# A nanobody against a winged helix-turn-helix protein

The nanobody covers an exposed strand edge and the neighbouring loop and helices of a winged helix-turn-helix domain-containing protein from Betaproteobacteria. All structures and outcomes here are predictions, with no binding experiments behind them.

Target sequence: MTAQNQFDPSDTTKGRQRATLYTDLRKGTVSTIHAREVLGIMSPAARIMELRRQGHKIVTRAARVVDAAGVSHRSAIYELIVGAA

Starting nanobody: QVQLVESGGGLVQAGGSLRLSCAASRRTISNYAMAWFRQAPGKEREFVAKISGSGDSTTYGDSVKGRFTISRDKGKNTVYLQMDSLKPEDTAVYYCAASHPRDIHTGYTVFIYWGQGTQVTVSS

Predicted complex (target, then binder):
Amino acid sequence: MTAQNQFDPSDTTKGRQRATLYTDLRKGTVSTIHAREVLGIMSPAARIMELRRQGHKIVTRAARVVDAAGVSHRSAIYELIVGAA
Amino acid sequence: QVQLVESGGGLVQAGGSLRLSCAASRRTISNYAMAWFRQAPGKEREFVAKISGSGDSTTYGDSVKGRFTISRDKGKNTVYLQMDSLKPEDTAVYYCAASHPRDIHTGYTVFIYWGQGTQVTVSS
Repeated sequence: MTAQNQFDPSDTTKGRQRATLYTDLRKGTVSTIHAREVLGIMSPAARIMELRRQGHKIVTRAARVVDAAGVSHRSAIYELIVGAA
Repeated sequence: QVQLVESGGGLVQAGGSLRLSCAASRRTISNYAMAWFRQAPGKEREFVAKISGSGDSTTYGDSVKGRFTISRDKGKNTVYLQMDSLKPEDTAVYYCAASHPRDIHTGYTVFIYWGQGTQVTVSS
């Protein structure tokens, strides 16, 4: 028996998060805020890194976020490149 | 993909007025939140004005409150920025930006889609 054979709920959750994120990336760009608040992915950057390791071409671009008071700041968005290469 | 095209920029004397337009091509923006940003040489892009998808809610940057008005005609897929009492400090490239409804959240809006910009130059 080894720790490598034990079910890790975190590993299952990461797999589901990657699938969810990939599905959304095929529909359009995904912001870090959308990933967190709508998709329930608290570490979007980590999931993106894992998808890149699987061979997906994903670009990170800067976006602007504006709050209700009109204050803006930078945020990240992710874009999947499909069929372009 | 939404493509945005700005128009209406130009050269104007201080105290004058200009009206900028932003139209979507290839897709309707009837439910999108829309915004104007501007960028002067050597400065970061600055928020100017935002209008909700319904047109019912507007927000302005402090430097333009009372002088600029954002509006939209949802039936024609067009957003406007009326700029009055223009000052030399308003000189910049003005960008139209759009937020898909999925990127509109309680308390903040994420702008992902951008036009190419239109130059506004205000001479003293």

Numbering is sequential along each chain, not by an antibody scheme, and residues belong to the binder unless marked as the target's. At the start, CDR3 pairs with the strand through backbone hydrogen bonds from G107, T109 and F111 to target A68, V66 and R64. Framework residues F37, F47 and W114 pack alongside, and E44 forms salt bridges with target R64 and R74. Each mutant is built on the best design so far and compared with it.

## CDR3 between strand and helices

G107→V adds a branched side chain to a glycine whose backbone bonds to target A68. The mutant comes out behind in the prediction, so the starting design stays. No reliable pose emerges, leaving the cause uncertain, though branching so near the backbone may be awkward at this point in the loop.

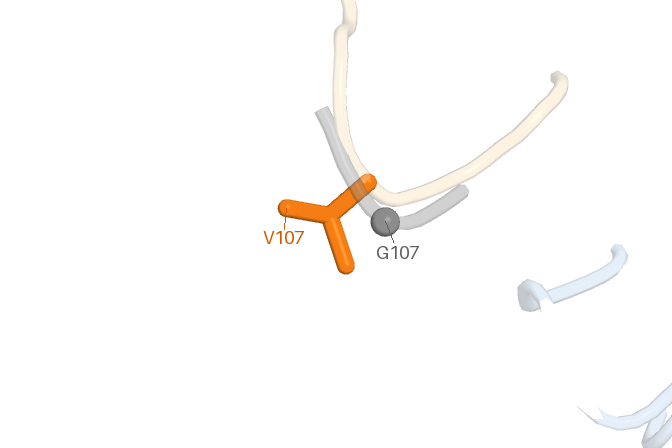
G107→V on the earlier pose, with the old residue gray and the new one orange; target residues, blue in close-ups, are too distant to appear here. Each close-up shows one of several predicted models, with close polar atoms joined by dashes; only those that persist from model to model count as bonds in the text.

D103→N/H105→D changes an aspartate that grazes target H34 and a histidine that rests against target I33. Predicted affinity rises, and both mutations are carried forward. N103 hydrogen bonds to the backbone and side chain of target T29, while D105 does the same with target S31 and lies against target H34. H100 and the R102 backbone also engage target T29, and I104 meets target D24. The R102 salt bridge to target D24 and the G107 bond to target A68 are lost. A closer polar fit to the target loop probably outweighs these losses, but neither mutation can be credited alone.

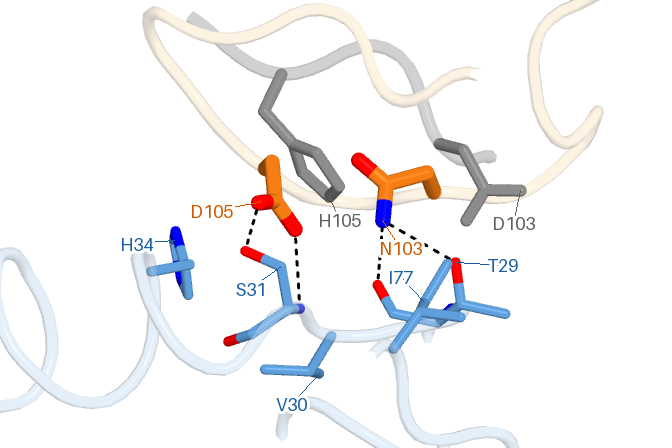
D103→N/H105→D near target T29, S31 and H34, with the old binder overlaid on the new pose.

Y108→N replaces a tyrosine that lies against target I33, V65 and D67 and hydrogen bonds to target E37. This mutant scores below the best design so far and cannot be placed on the target with confidence. Asparagine is probably too small and polar to fill the space between helix and strand.

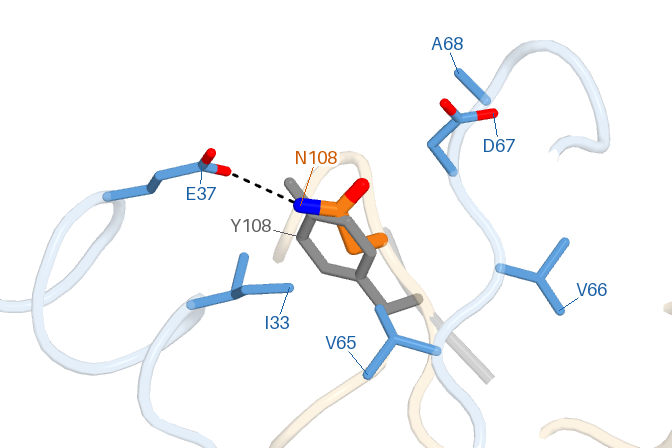
Y108→N among target I33, E37, V65 and D67.

V110→K puts a long, charged side chain where valine touches target V65 and I77. The mutation is expected to hurt, and valine stays. The binder adopts a different pose, in which K110 forms a salt bridge with target D24, bonds to the backbone of target T29 and contacts target H34. The original hydrophobic patch likely cannot accommodate a charge, and the new polar contacts do not appear to compensate.

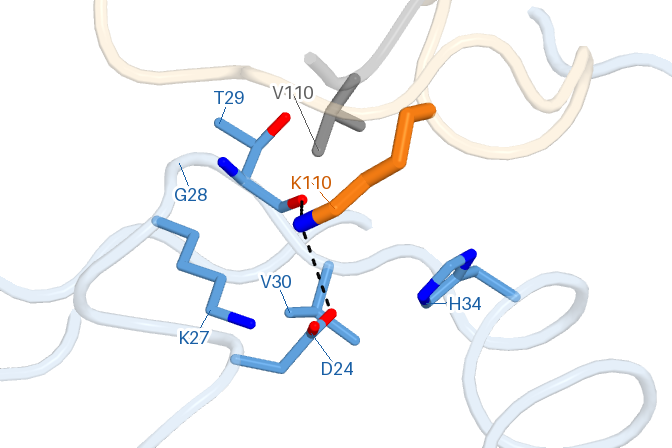
V110→K near target D24, T29 and H34, with the old binder overlaid on the new pose.

G107→R changes a glycine that now only brushes target V66, D67 and A68. The mutant comes out ahead in the prediction and becomes the best design so far. R107 forms a salt bridge with target E37. Meanwhile, D105 trades its bonds to target S31 for one to target H34, and N103 releases the backbone of target T29. The salt bridge is the likely benefit: unlike valine, arginine is unbranched near the backbone and carries a positive charge far enough to reach the helix.

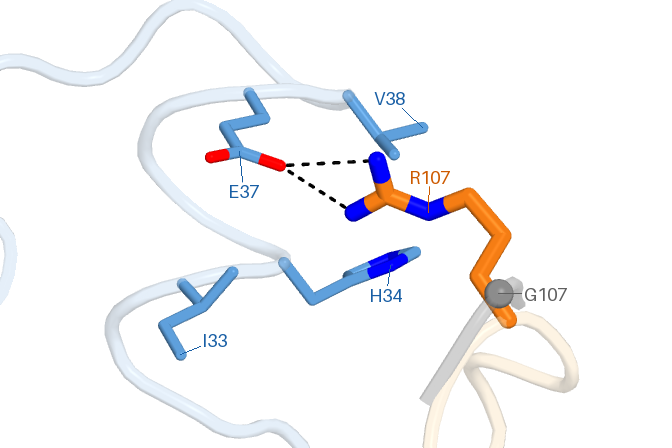
G107→R beside target I33, H34, E37 and V38.

## The strand edge and the loop around target T29

F111→W enlarges a residue that pairs with the backbone of target R64 and leans on target V66. Predicted affinity falls sharply, and no dependable pose is found. The bulkier ring may not fit where CDR3 and the framework meet the strand, which could disturb the backbone pairing too.

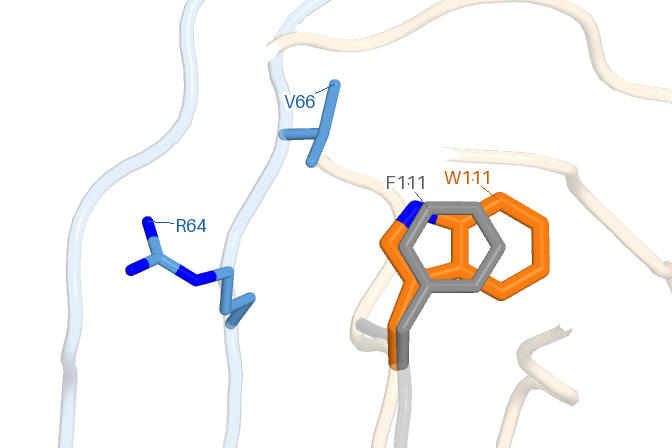
F111→W next to target R64 and V66.

I104→S/T109→S shortens two side chains. I104 nestles among target D24, K27, V30 and H34 and shares a backbone hydrogen bond with target T29, while T109 pairs with the backbone of target V66. The mutant scores far below the best design so far, and its placement is uncertain. Lost isoleucine packing is a plausible cause, but serine also favors strand geometry less than threonine does, and the effects cannot be separated.

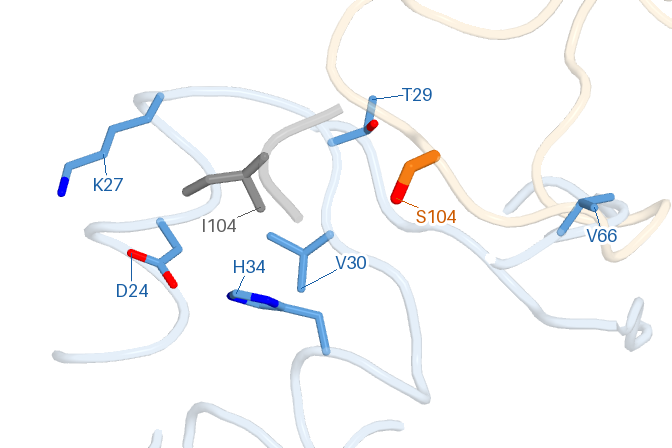
I104→S on the earlier pose, with target D24, K27, T29, V30 and H34.

I104→F puts an aromatic ring into that same niche among target D24, K27, V30 and H34. It comes out far behind in the prediction. F104 still touches target D24, K27 and H34, but loses target V30 and the backbone bond to target T29. N103 also loses its bond to target T29, and I112 its contact with target A63. The niche seems to select for shape as well as hydrophobicity, with the ring perhaps holding CDR3 away from the target loop.

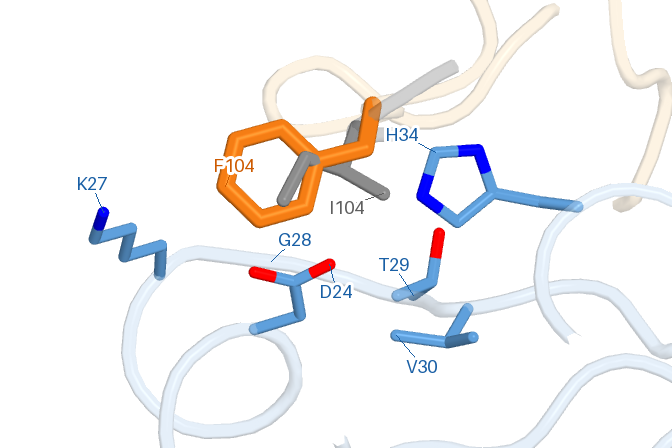
I104→F among target D24, K27, T29, V30 and H34.

D105→N/T109→N alters the aspartate that bonds to and rests on target H34, along with the threonine paired with target V66. Together the mutations are expected to hurt, and neither is kept. Both asparagines preserve the old contacts, and K50 in CDR2 gains bonds to the backbone of target V66 and D67, but R107 loses its salt bridge with target E37. That loss may explain the result, although either mutation could be responsible.

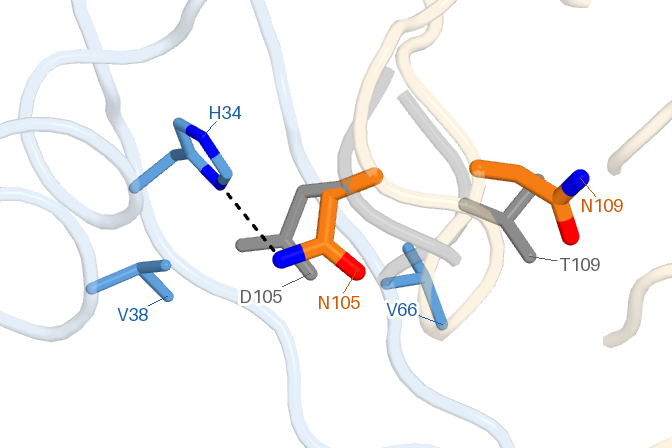
D105→N/T109→N with target H34, V38 and V66.

## The patch around target I33, V65 and I77

T59→S/Y108→F trims a CDR2 threonine that skims target A68, A69 and G70, and removes the hydroxyl from the tyrosine lying on target I33, V65 and D67. Predicted affinity falls. F108 keeps the ring's contacts, S59 has no consistent partner, and F37 gains contact with target V66. These changes do not clearly explain the drop or show which mutation causes it.

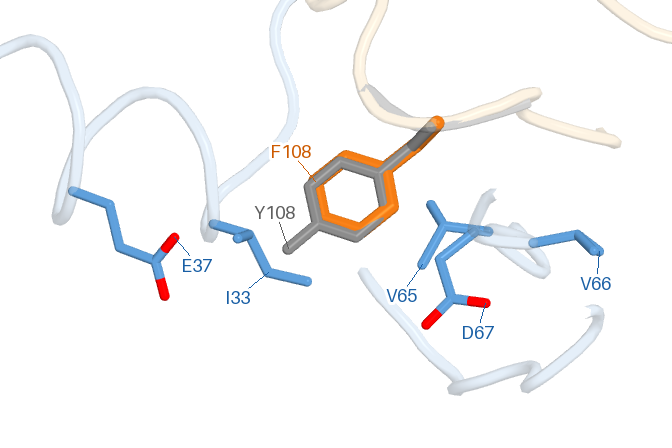
Y108→F beside target I33, E37, V65 and D67.

V110→G removes the side chain that sits against target V65 and I77. The prediction puts this mutant far behind. Glycine makes only glancing contact there, and other links go too: the E44 salt bridge to target R74, the R45 backbone bond to target R64 and the N103 bond to target T29. Taken with the lysine result, this suggests that a compact hydrophobic side chain here helps seat the wider interface.

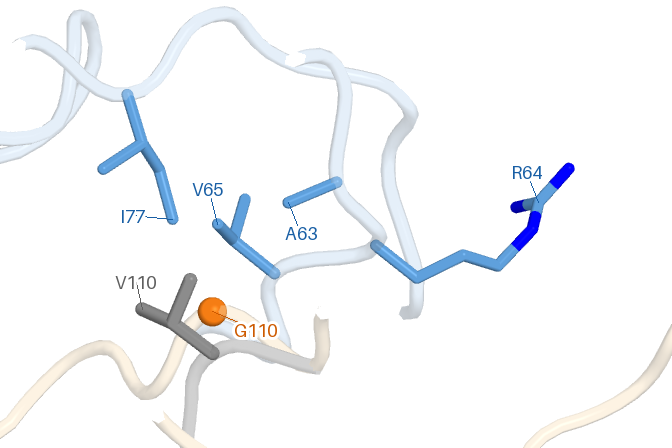
V110→G near target A63, R64, V65 and I77.

Y108→D exchanges the ring covering target I33, V65 and D67 for a short acid. Predicted affinity falls steeply, and the binder has no convincing pose. As with asparagine, the ring's packing is presumably lost, and the negative charge may also be repelled by target E37 and D67.

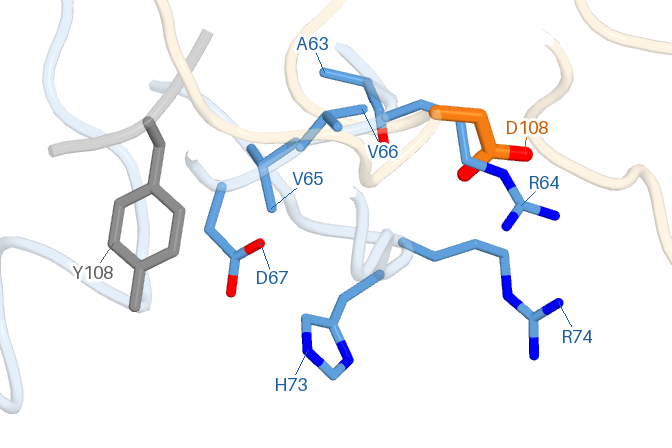
Y108→D on the earlier pose, with target V65, V66, D67 and H73.

## The helix face and adjoining loop

R107→W places a large aromatic group where arginine forms its salt bridge with target E37. The mutant scores below the best design so far, so arginine stays. W107 settles against target V38, N103 regains its bond to the backbone of target T29, and D105 switches its hydrogen bond from target H34 to target S31. Hydrophobic contact on this part of the helix appears to be worth less than the charge pair.

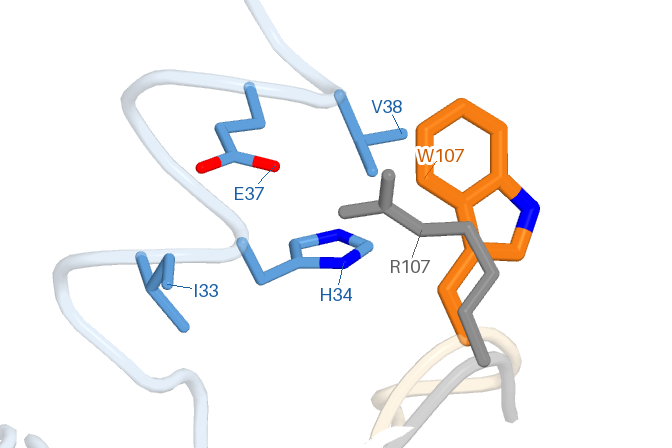
R107→W beside target I33, H34, E37 and V38.

H100→Q swaps a histidine resting against target T29 for a flexible amide. Predicted affinity rises, and the mutation is carried forward. Q100 touches the same target residue and no other contact clearly changes, so the contacts leave the gain unexplained. Glutamine may simply fit this polar edge more easily than a rigid ring.

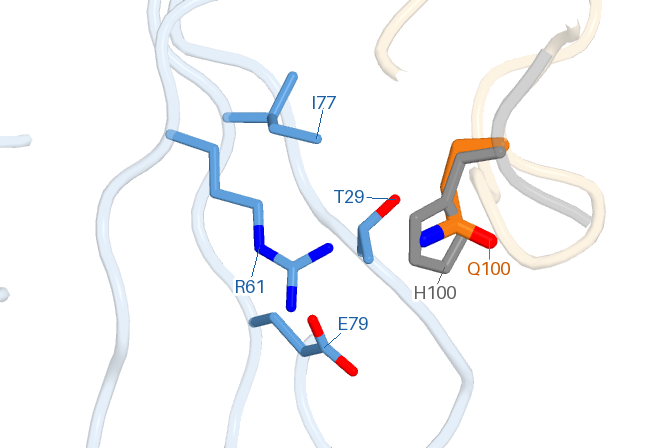
H100→Q with target T29, R61, I77 and E79.

R102→N shortens and neutralizes a residue whose backbone bonds to that of target T29. The mutant comes out about level in the prediction, and R102 is retained. N102 keeps the backbone bond, while N103 gains one to the backbone of target T29. In this pose, the position seems to contribute mainly through its main chain.

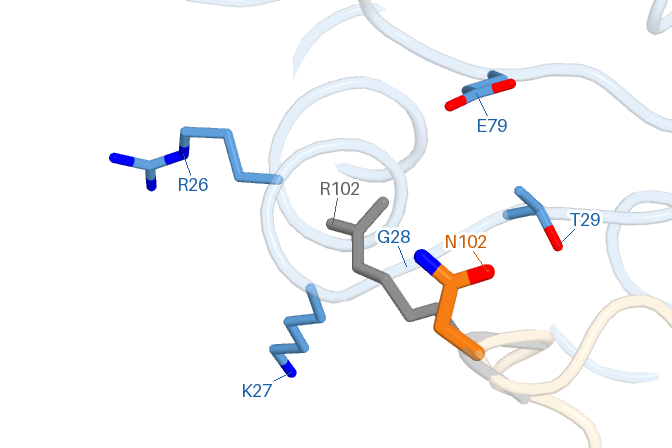
R102→N near target R26, K27, G28, T29 and E79.

Y108→E introduces a longer acid than aspartate in place of the tyrosine, which now contacts target I33 and D67. The mutation is expected to hurt badly, and no trustworthy pose results. Extra length apparently cannot substitute for the ring, and the charge would again lie near acidic target residues.

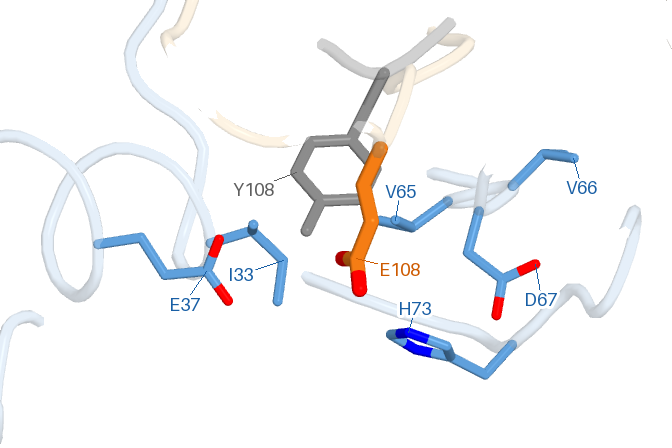
Y108→E among target I33, E37, V65 and D67.

## The whole interface

The best design overall carries H100→Q/D103→N/H105→D/G107→R. It comes out far ahead of the starting nanobody in the prediction, with moderate confidence in the modelled interface.

Final sequence: QVQLVESGGGLVQAGGSLRLSCAASRRTISNYAMAWFRQAPGKEREFVAKISGSGDSTTYGDSVKGRFTISRDKGKNTVYLQMDSLKPEDTAVYYCAASQPRNIDTRYTVFIYWGQGTQVTVSS

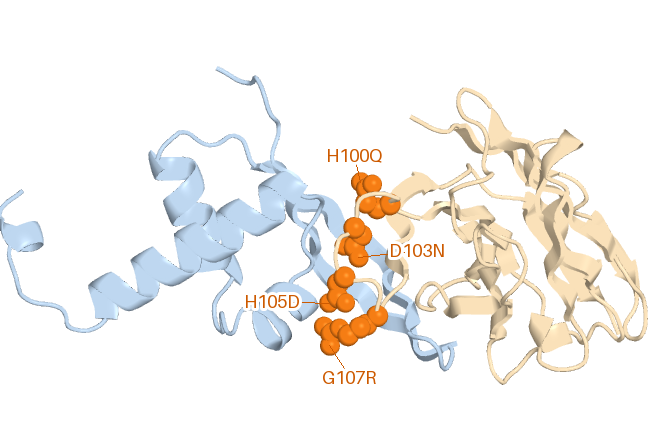
The final complex, with the target pale blue, the binder pale orange and side chains that differ from the start as orange spheres.

The predictions favor a binder that holds both strand and loop by their backbones: T109 and F111 pair with target V66 and R64, and R102 and I104 with target T29. Framework aromatics and the E44 salt bridges flank this pairing, though no mutant tests them.

The preferred packing residues are isoleucine at 104 beside target V30, tyrosine at 108 over target I33, valine at 110 against target V65 and I77, and phenylalanine at 111 on target V66. Around them, the predictions favor polar side chains: arginine at 107 to reach target E37, glutamine at 100, and asparagine at 103 together with aspartate at 105. Position 102 accepts arginine or asparagine.

They disfavor larger rings at 104 and 111, small polar or especially acidic residues at 108, lysine or glycine at 110, and valine or tryptophan at 107. On this surface, the predicted gains come from adjusting the polar rim while preserving the shape of the hydrophobic contacts.